# Editing an antibody Fv against a Pseudomonas nuclear transport factor 2 family protein

A tyrosine on one of the target's strands stood out at this site, offering both an aromatic ring for packing and a hydroxyl for hydrogen bonding. The target was a Pseudomonas protein of the nuclear transport factor 2 family, and the binder was an antibody Fv. All structures and binding outcomes were predicted, and none was measured.

Target sequence: MNTTEQIESTIRALENKRYDAVMNKNLEELAKLAHPKLSYAHSSGGVDTLEEYLQKINTGFYVYKKIEHPIDSFTILNNIVLVRGEMNGEIIVGGEKKTLKNKTLTVWVYIAEEWRFLSYQPTPTIRMPFIS

Starting Fv: VH: QVQLTESGPGLVAPSQSLSITCTVSGFSLTNYDVHWVRQPPGKGLEWLVVINLFGNTYYNSALKSRLSISKDNSKSQVFLKMNSLQTDDTAMYYCARLSSDAYWGQGTTLTVSS VL: DIELTQSPATLSVTPGDSVSLSCRASQSIFNLLHWYQQKSHESPRLLIKYAKFLQSGIPSRFSGSGSGTDFTLSINSVETEDFGMYFCQQALENSATFGGGTKLEIK

Backbone model:
């Protein structure tokens, strides 16, 4: 098994753990997977730090129901992995049910012997009413 | 099983250079970082340097001018060099894998003396 | 550069006593701190990772707490096999900086 295949397998497992953690409200696991300088963007345009993101899950402001998160591709550049994929499903934000259909970019960084979740950016695929 | 083994010269005169080798087994150097850490007699641990799975290197800033690290992935060997040795470089030298499953070698003693 | 300061330098106790060892970081390292034990004439052994997670095979009398800059290793009812050196190590940066150590000794 080559190094590229091993890194992709590792990051796929970490992505599964990350999504399982948010759906199960496992804040300890999520904090262990994340880099402390995490920048987590939302399709609404807001951006959370790790502490803000964890607190909003803890208080129930974010509730992740069933999320499908297929991976489209990996880009491996030394200690950085870019994961392109999707985040589709239902969540609750501030008590309101929302349907997500997003293309995603997730960034993992290797530092101090660990791959850590550093950045998340969604792009909605739901049609927006605007001029073309 | 995961194992790290240091081998070095034992005794070196002042102003000379140290070369020590860490031989690893039970894991690949393409999958794990390897650190060098030293311990003077009766004193604490001093981290020296790491070479990561990608070959990137990071050095103790106080010793950086005297240290170099390299590896040969195919031989499962990591090499430490230290220049301009003085008597206060006398220590036990360890190589270690400092992941969540930390593994240390048994260490090799370096004595710097005339 | 991140510095780790351990206190006290030496702690003399009788078996059965409970003790706390301190590690202070020069800047926030979040929960990214590990604790090692080193017995006489042995290589260091990992006890606790991420400030509080006890490693497999480590007795439950060991525990860790803290975050940010202040961390504590606690030993409930010290046993004779616990005497030796204890080191903290930061895991925020690629450098694996160690604290100066605390010697736990009998009497």
């Amino acid at each position: 098994m080559n190094t590229t295949e091993q890194i992709e397998s590792t990051i796929r497992a970490l992505e599964n753990k990350r999504y399982d953690a948010v759906m199960n409200k496992n804040l300890e696991e999520l904090a262990k997977l994340a880099h402390p300088k995490l920048s987590y963007a939302h399709s609404s345009g807001g951006v959370d730090t790790l502490e803000e993101y964890l607190q909003k899950i803890n208080t129930g402001f974010y509730v992740y129901k069933k999320i499908e998160h297929p991976i489209d591709s990996f880009t491996i550049l030394n200690n950085i992995v870019l994961v392109r994929g999707e985040m589709n499903g239902e969540i609750i934000v501030g008590g309101e049910k929302k349907t997500l259909k997003n293309k995603t970019l997730t960034v993992w960084v290797y530092i101090a012997e660990e791959w850590r979740f550093l950045s998340y950016q969604p792009t909605p695929t739901i049609r927006m009413p605007f001029i073309s | 099983q995961v194992q790290l083994t240091e081998s070095g010269p034992g005794l070196v005169a002042p102003s000379q250079s140290l070369s020590i080798t860490c031989t690893v087994s039970g894991f690949s150097l393409t999958n794990y970082d390897v650190h060098w850490v030293r311990q003077p007699p009766g004193k604490g641990l001093e981290w020296l340097v790491v070479i990561n799975l990608f070959g990137n290197t990071y050095y103790n800033s106080a010793l950086k001018s005297r240290l170099s690290i390299s590896k040969d992935n195919s031989k499962s060997q990591v090499f430490l060099k230290m220049n301009s040795l003085q008597t206060d470089d006398t220590a036990m030298y360890y190589c270690a894998r400092l992941s969540s499953d930390a593994y240390w070698g048994q260490g090799t003693t370096l004595t710097v003396s005339s | 550069d991140i510095e780790l300061t351990q206190s006290p330098a030496t702690l003399s106790v009788t078996p059965g006593d409970s003790v706390s060892l301190s590690c202070r970081a020069s800047q926030s390292i979040f929960n990214l701190l590990h604790w090692y034990q080193q017995k006489s004439h042995e290589s260091p052994r990992l006890l606790i990772k991420y400030a509080k997670f006890l490693q497999s095979g480590i007795p439950s009398r060991f525990s860790g707490s803290g975050s940010g800059t202040d961390f504590t290793l606690s030993i409930n009812s010290v046993e004779t096999e616990d005497f030796g050196m204890y080191f903290c190590q930061q895991a925020l940066e690629n450098s694996a900086t160690f604290g100066g150590g605390t010697k736990l000794e009998i009497k």

Heavy- and light-chain residues carry the prefixes H: and L: and are numbered sequentially along each chain; target residues have no prefix. Initially, the heavy chain met that tyrosine, Y110, and its neighbours, while the light chain lay against P36 and the helix bearing E28 and K32. Each trial was compared with the parent sequence, the best design up to that point.

## 1. H:F54N/L:L92R

H:F54, in CDR-H2, packed against I7, N78, N79, Y110 and W115, while L:L92, in CDR-L3, only grazed P36, I111 and A112. The double mutant was predicted to bind far less avidly than the parent sequence. H:N54 traded that packing for a hydrogen bond to the N78 backbone, and L:R92 brought a positive charge near K37. Lost hydrophobic contact and charge repulsion may both have contributed.

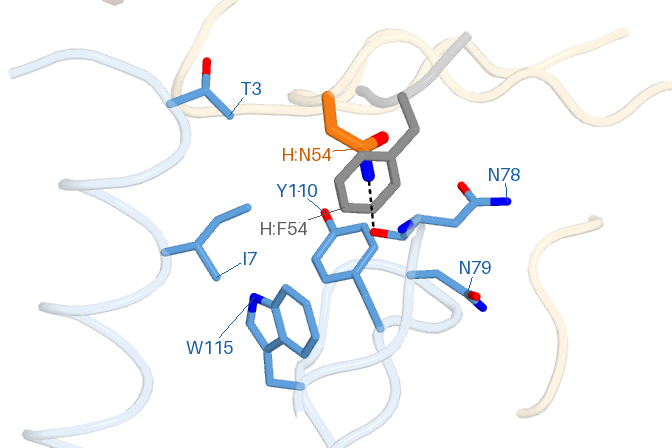
H:F54N near I7, N78, N79, Y110 and W115, with the old side chain gray, the new one orange and target residues blue. Each close-up shows one of several predicted models, with close polar atoms joined by dashes; only those that persist from model to model count as bonds in the text.

## 2. H:N31S/H:N52P/H:S100M

H:N31, in CDR-H1, hydrogen-bonded to Q6; H:N52 brushed Y110, and H:S100, in CDR-H3, brushed E114. After these edits, the predicted affinity was much lower. H:P52 packed on Y110, but neither H:S31 nor H:M100 held a steady contact. Despite some new packing elsewhere, H:F54 and H:N56 both lost hold of N78, possibly because proline reshaped CDR-H2.

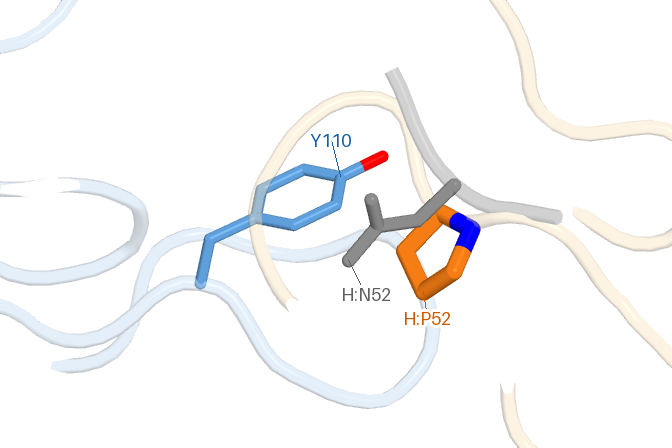
H:N52P beside Y110.

## 3. H:F54L/H:S99K

H:F54 covered the patch from I7 to N78, N79, Y110 and W115, and H:S99, in CDR-H3, hydrogen-bonded to E113 through its backbone. The effect of the pair on predicted binding was positive, and both edits were carried forward.

H:K99 kept that bond, packed on E113, added a hydrogen bond to the E113 backbone and formed a salt bridge with E114. H:L54 packed only on N79 and Y110, while H:N52 settled against Y110. Lysine plausibly suited the two glutamates while leucine preserved some nonpolar contact, although neither edit was tested alone.

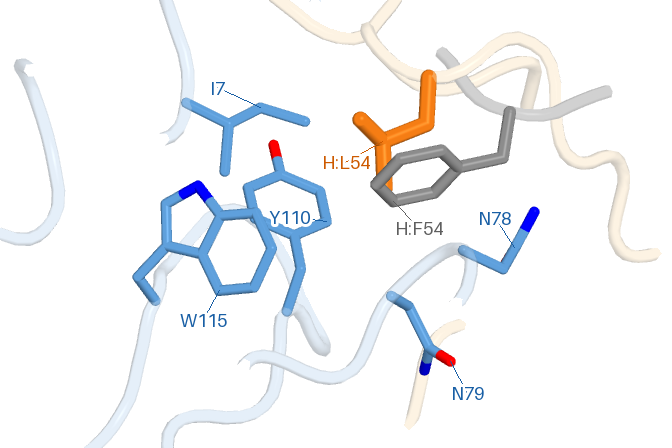
H:F54L near I7, N78, N79, Y110 and W115.

## 4. H:T30Q/H:D33K/L:N94I

H:T30 lightly touched Q6. H:D33, also in CDR-H1, hydrogen-bonded to Y110 and packed on Y110 and E113, despite sharing the latter's charge. L:N94, in CDR-L3, hydrogen-bonded to the A112 backbone. In short, much worse binding was predicted, and the complex could not be modelled reliably. Lysine might have been expected to suit E113, but it cannot accept a hydrogen bond as aspartate can, and the isoleucine side chain forms none. Either loss could have mattered.

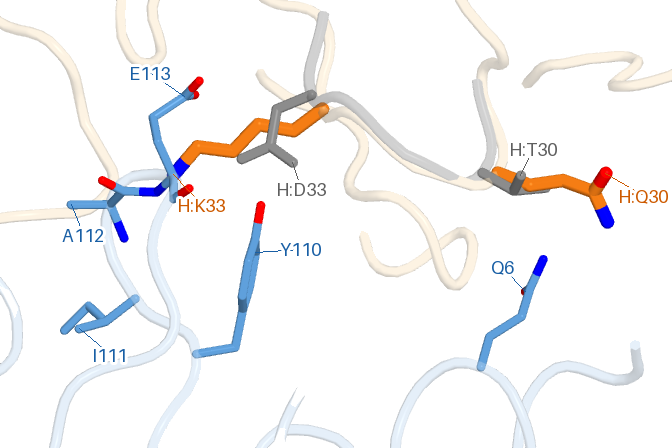
H:D33K and H:T30Q near Q6, Y110, A112 and E113, with the variant laid onto the parent sequence's pose.

## 5. H:N52H/H:L53Y/L:F30L

H:N52 and H:L53, both in CDR-H2, packed on Y110, and L:F30, in CDR-L1, packed on P36. This mutant was expected to bind far less avidly than the parent sequence. No dependable binding geometry emerged. Two larger polar rings may have been hard to accommodate together beside Y110, but there were no contacts to confirm this.

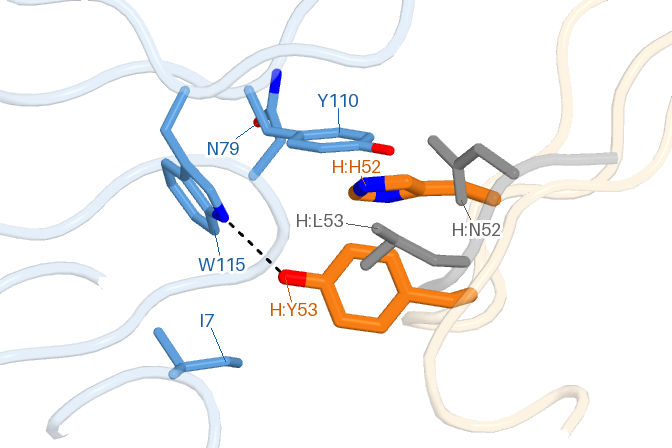
H:L53Y and H:N52H near I7, N79, Y110 and W115.

## 6. L:L92Y/L:N94D

L:L92 skimmed H35, P36, I111 and A112, and L:N94 bonded to the A112 backbone. After the two edits, the computed affinity was about the same, and the parent sequence was retained. L:Y92 packed on P36, while L:D94 kept the A112 bond and packed on I111. Aspartate, close to asparagine in size and able to hydrogen-bond, apparently filled the same role.

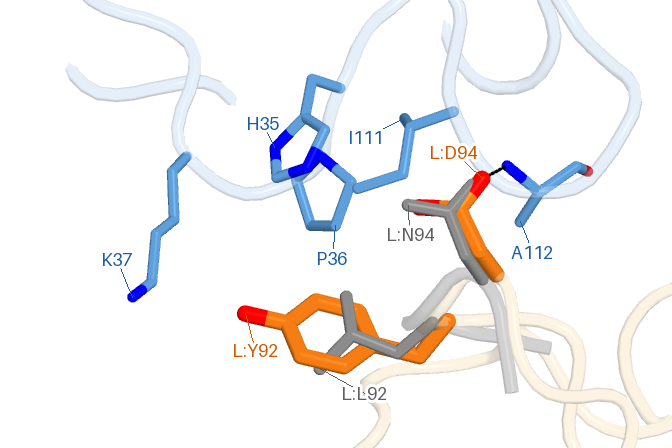
L:L92Y and L:N94D near H35, P36, K37, I111 and A112.

## 7. H:D33Y/H:L54K/L:L92G

H:D33 lay against Y110 and E113, H:L54 packed on N79 and Y110, and L:L92 sat loosely by P36. The predicted effect on binding was strongly negative, and the Fv could not be placed with confidence. A bulky ring at H:33, a charge at the previously nonpolar H:54 and a more flexible CDR-L3 were all possible causes.

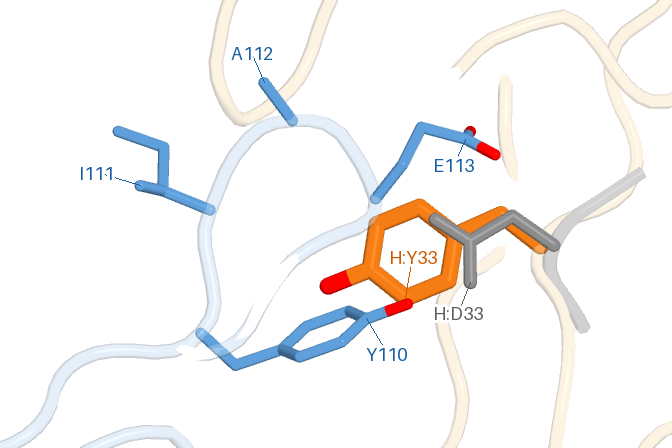
H:D33Y near Y110, I111, A112 and E113, with the variant laid onto the parent sequence's pose.

## 8. H:L53F/L:F30Y/L:N31W

H:L53 packed on Y110 and L:F30 on P36, while L:N31, in CDR-L1, had no lasting contact. The prediction, briefly, was better binding, and all three edits entered the parent sequence.

H:F53 reached I7 and W115 as well as Y110. L:Y30 stayed on P36, and L:W31 packed on both P36 and L50. H:L54 moved from Y110 toward N78, and H:K99 lost its E114 salt bridge and its bond to the E113 backbone. Broader aromatic packing on two hydrophobic patches probably outweighed these losses, though the edits' separate shares were unknown.

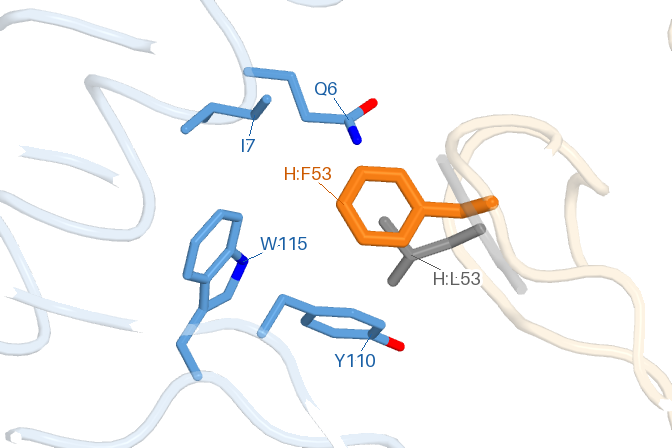
H:L53F near Q6, I7, Y110 and W115.

## 9. H:N31H/H:L54P

H:N31 hydrogen-bonded to Q6, and H:L54 packed on N78 and N79. The mutant was modelled as binding less avidly than the parent sequence. H:H31 kept the Q6 bond and added packing there, but H:P54 made no steady contact and H:N56 lost its bond to N78. Proline's short reach and constrained backbone offered the likelier explanation.

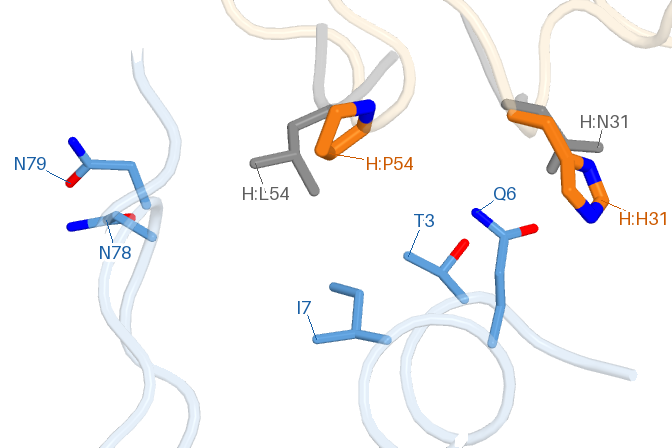
H:L54P and H:N31H near T3, Q6, I7, N78 and N79.

## 10. H:N31S/L:Y30T

H:N31 bonded to Q6, and L:Y30 rested on P36. After these edits, the predicted affinity was essentially unchanged, so neither was adopted. H:S31 still bonded to Q6 and L:T30 still packed on P36, while L:W31 gained contact with A31 and L:L92 with P36. A ring at L:30 thus seemed dispensable here, and H:N31S alone seemed an unlikely explanation for trial 2.

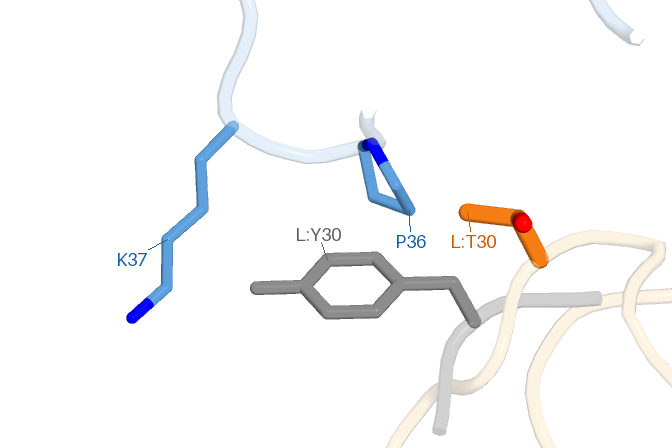
L:Y30T beside P36 and K37.

## 11. H:N31Q/H:H35N/L:Y30L

H:H35, at the end of CDR-H1, hydrogen-bonded to and packed on E113; H:N31 held Q6, and L:Y30 lay on P36. The effect on computed binding was negative. H:Q31 bonded to and packed on Q6, and L:L30 stayed on P36. H:N35 kept the E113 bond but lost the packing, and L:Y50, in CDR-L2, lost a hydrogen bond to R116. The smaller H:35 side chain may have supported E113 less well.

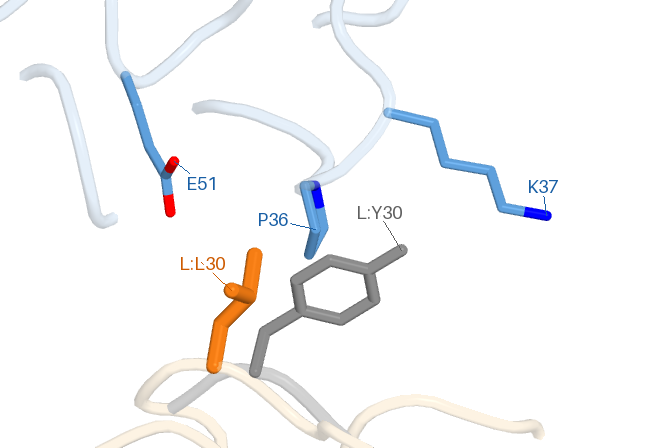
L:Y30L near P36, K37 and E51.

## 12. H:N56D/L:L92Y

H:N56, in CDR-H2, hydrogen-bonded to N78, and L:L92 made only glancing contacts around P36 and A112. In brief, the prediction was little or no change, and the parent sequence stood. H:D56 preserved the N78 bond, presumably by accepting it from the amide. L:Y92 remained loosely engaged, now also brushing K37; as in trial 6, the ring brought no evident benefit.

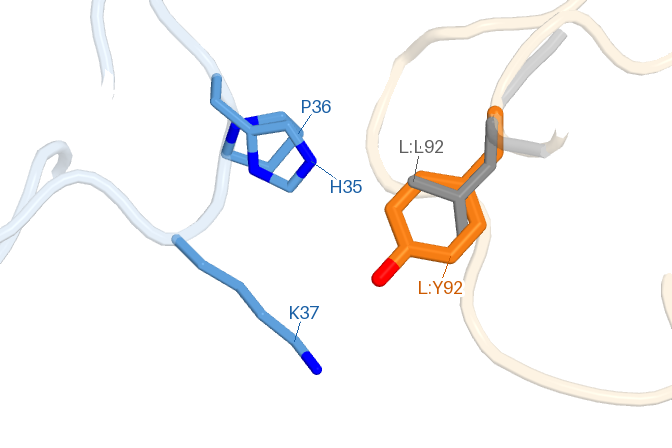
L:L92Y beside H35, P36 and K37.

## 13. H:N31L/L:N94F

Both asparagines made hydrogen bonds, H:N31 to Q6 and L:N94 to the A112 backbone. The double mutant was expected to bind less avidly than the parent sequence. H:L31 hardly reached Q6, L:F94 packed on I111 without the A112 bond, and H:H35 lost its packing on E113. The new nonpolar contact apparently did not compensate for the lost polar ones.

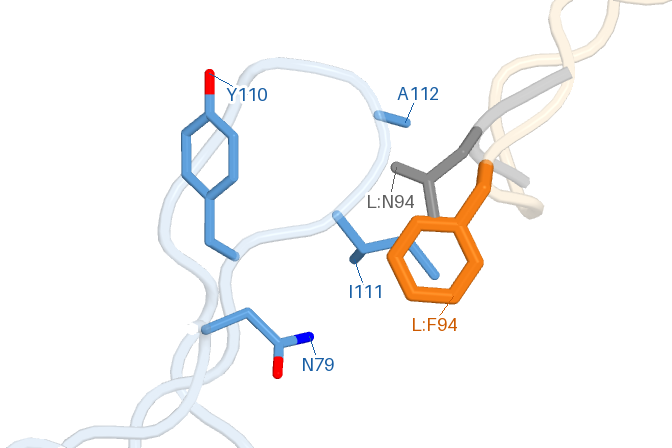
L:N94F near N79, Y110, I111 and A112.

## 14. H:D33Y/H:H35N/L:Y30V

H:D33 engaged Y110 and E113, H:H35 held E113, and L:Y30 packed on P36. After these edits, the predicted affinity was far lower, with no reliable model of the complex. Every variant that replaced H:D33 had fared this way, suggesting that the aspartate mattered, although each carried other edits too.

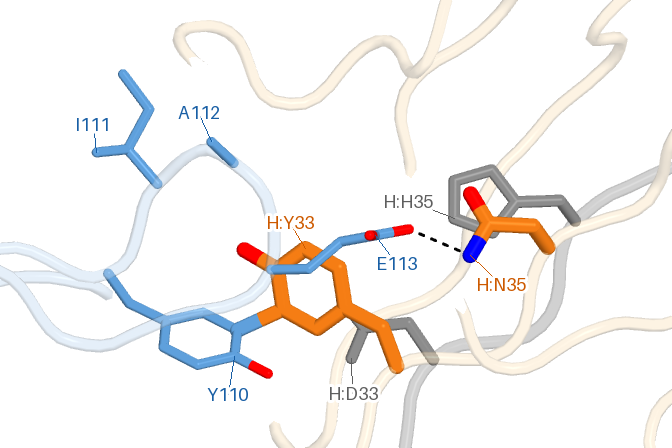
H:D33Y and H:H35N near Y110, I111, A112 and E113.

## Final design and what the predictions favored

The best design came from trial 8 and carried H:L53F/H:F54L/H:S99K/L:F30Y/L:N31W. It had a confidently modelled interface and was predicted to bind far better than the starting Fv.

Final Fv: VH: QVQLTESGPGLVAPSQSLSITCTVSGFSLTNYDVHWVRQPPGKGLEWLVVINFLGNTYYNSALKSRLSISKDNSKSQVFLKMNSLQTDDTAMYYCARLKSDAYWGQGTTLTVSS VL: DIELTQSPATLSVTPGDSVSLSCRASQSIYWLLHWYQQKSHESPRLLIKYAKFLQSGIPSRFSGSGSGTDFTLSINSVETEDFGMYFCQQALENSATFGGGTKLEIK

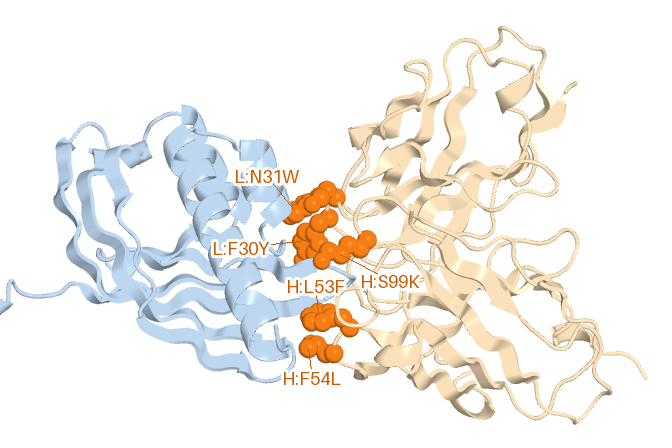
The final complex, with the target pale blue, the binder pale orange and side chains that differ from the start as orange spheres.

The predictions favored hydrophobic cover on two patches: phenylalanine at H:53 against I7, Y110 and W115, flanked by leucine at H:54, and tryptophan at L:31 against P36 and L50. Around Y110 and E113, they favored aspartate at H:33, histidine at H:35 and lysine at H:99, although the lysine's salt bridge did not persist. Small hydrogen-bonding side chains suited H:31 (N or S, facing Q6), H:56 (N or D, facing N78) and L:94 (N or D, facing A112). Threonine at L:30 and tyrosine at L:92 were tolerated.

Since edits always came in groups, the cautions remain inferences. The predictions argued against replacing H:D33, shrinking H:H35, putting proline in CDR-H2, making H:54 polar or charged, placing a positive charge near K37, and exchanging the hydrogen bonds at H:31 and L:94 for nonpolar bulk.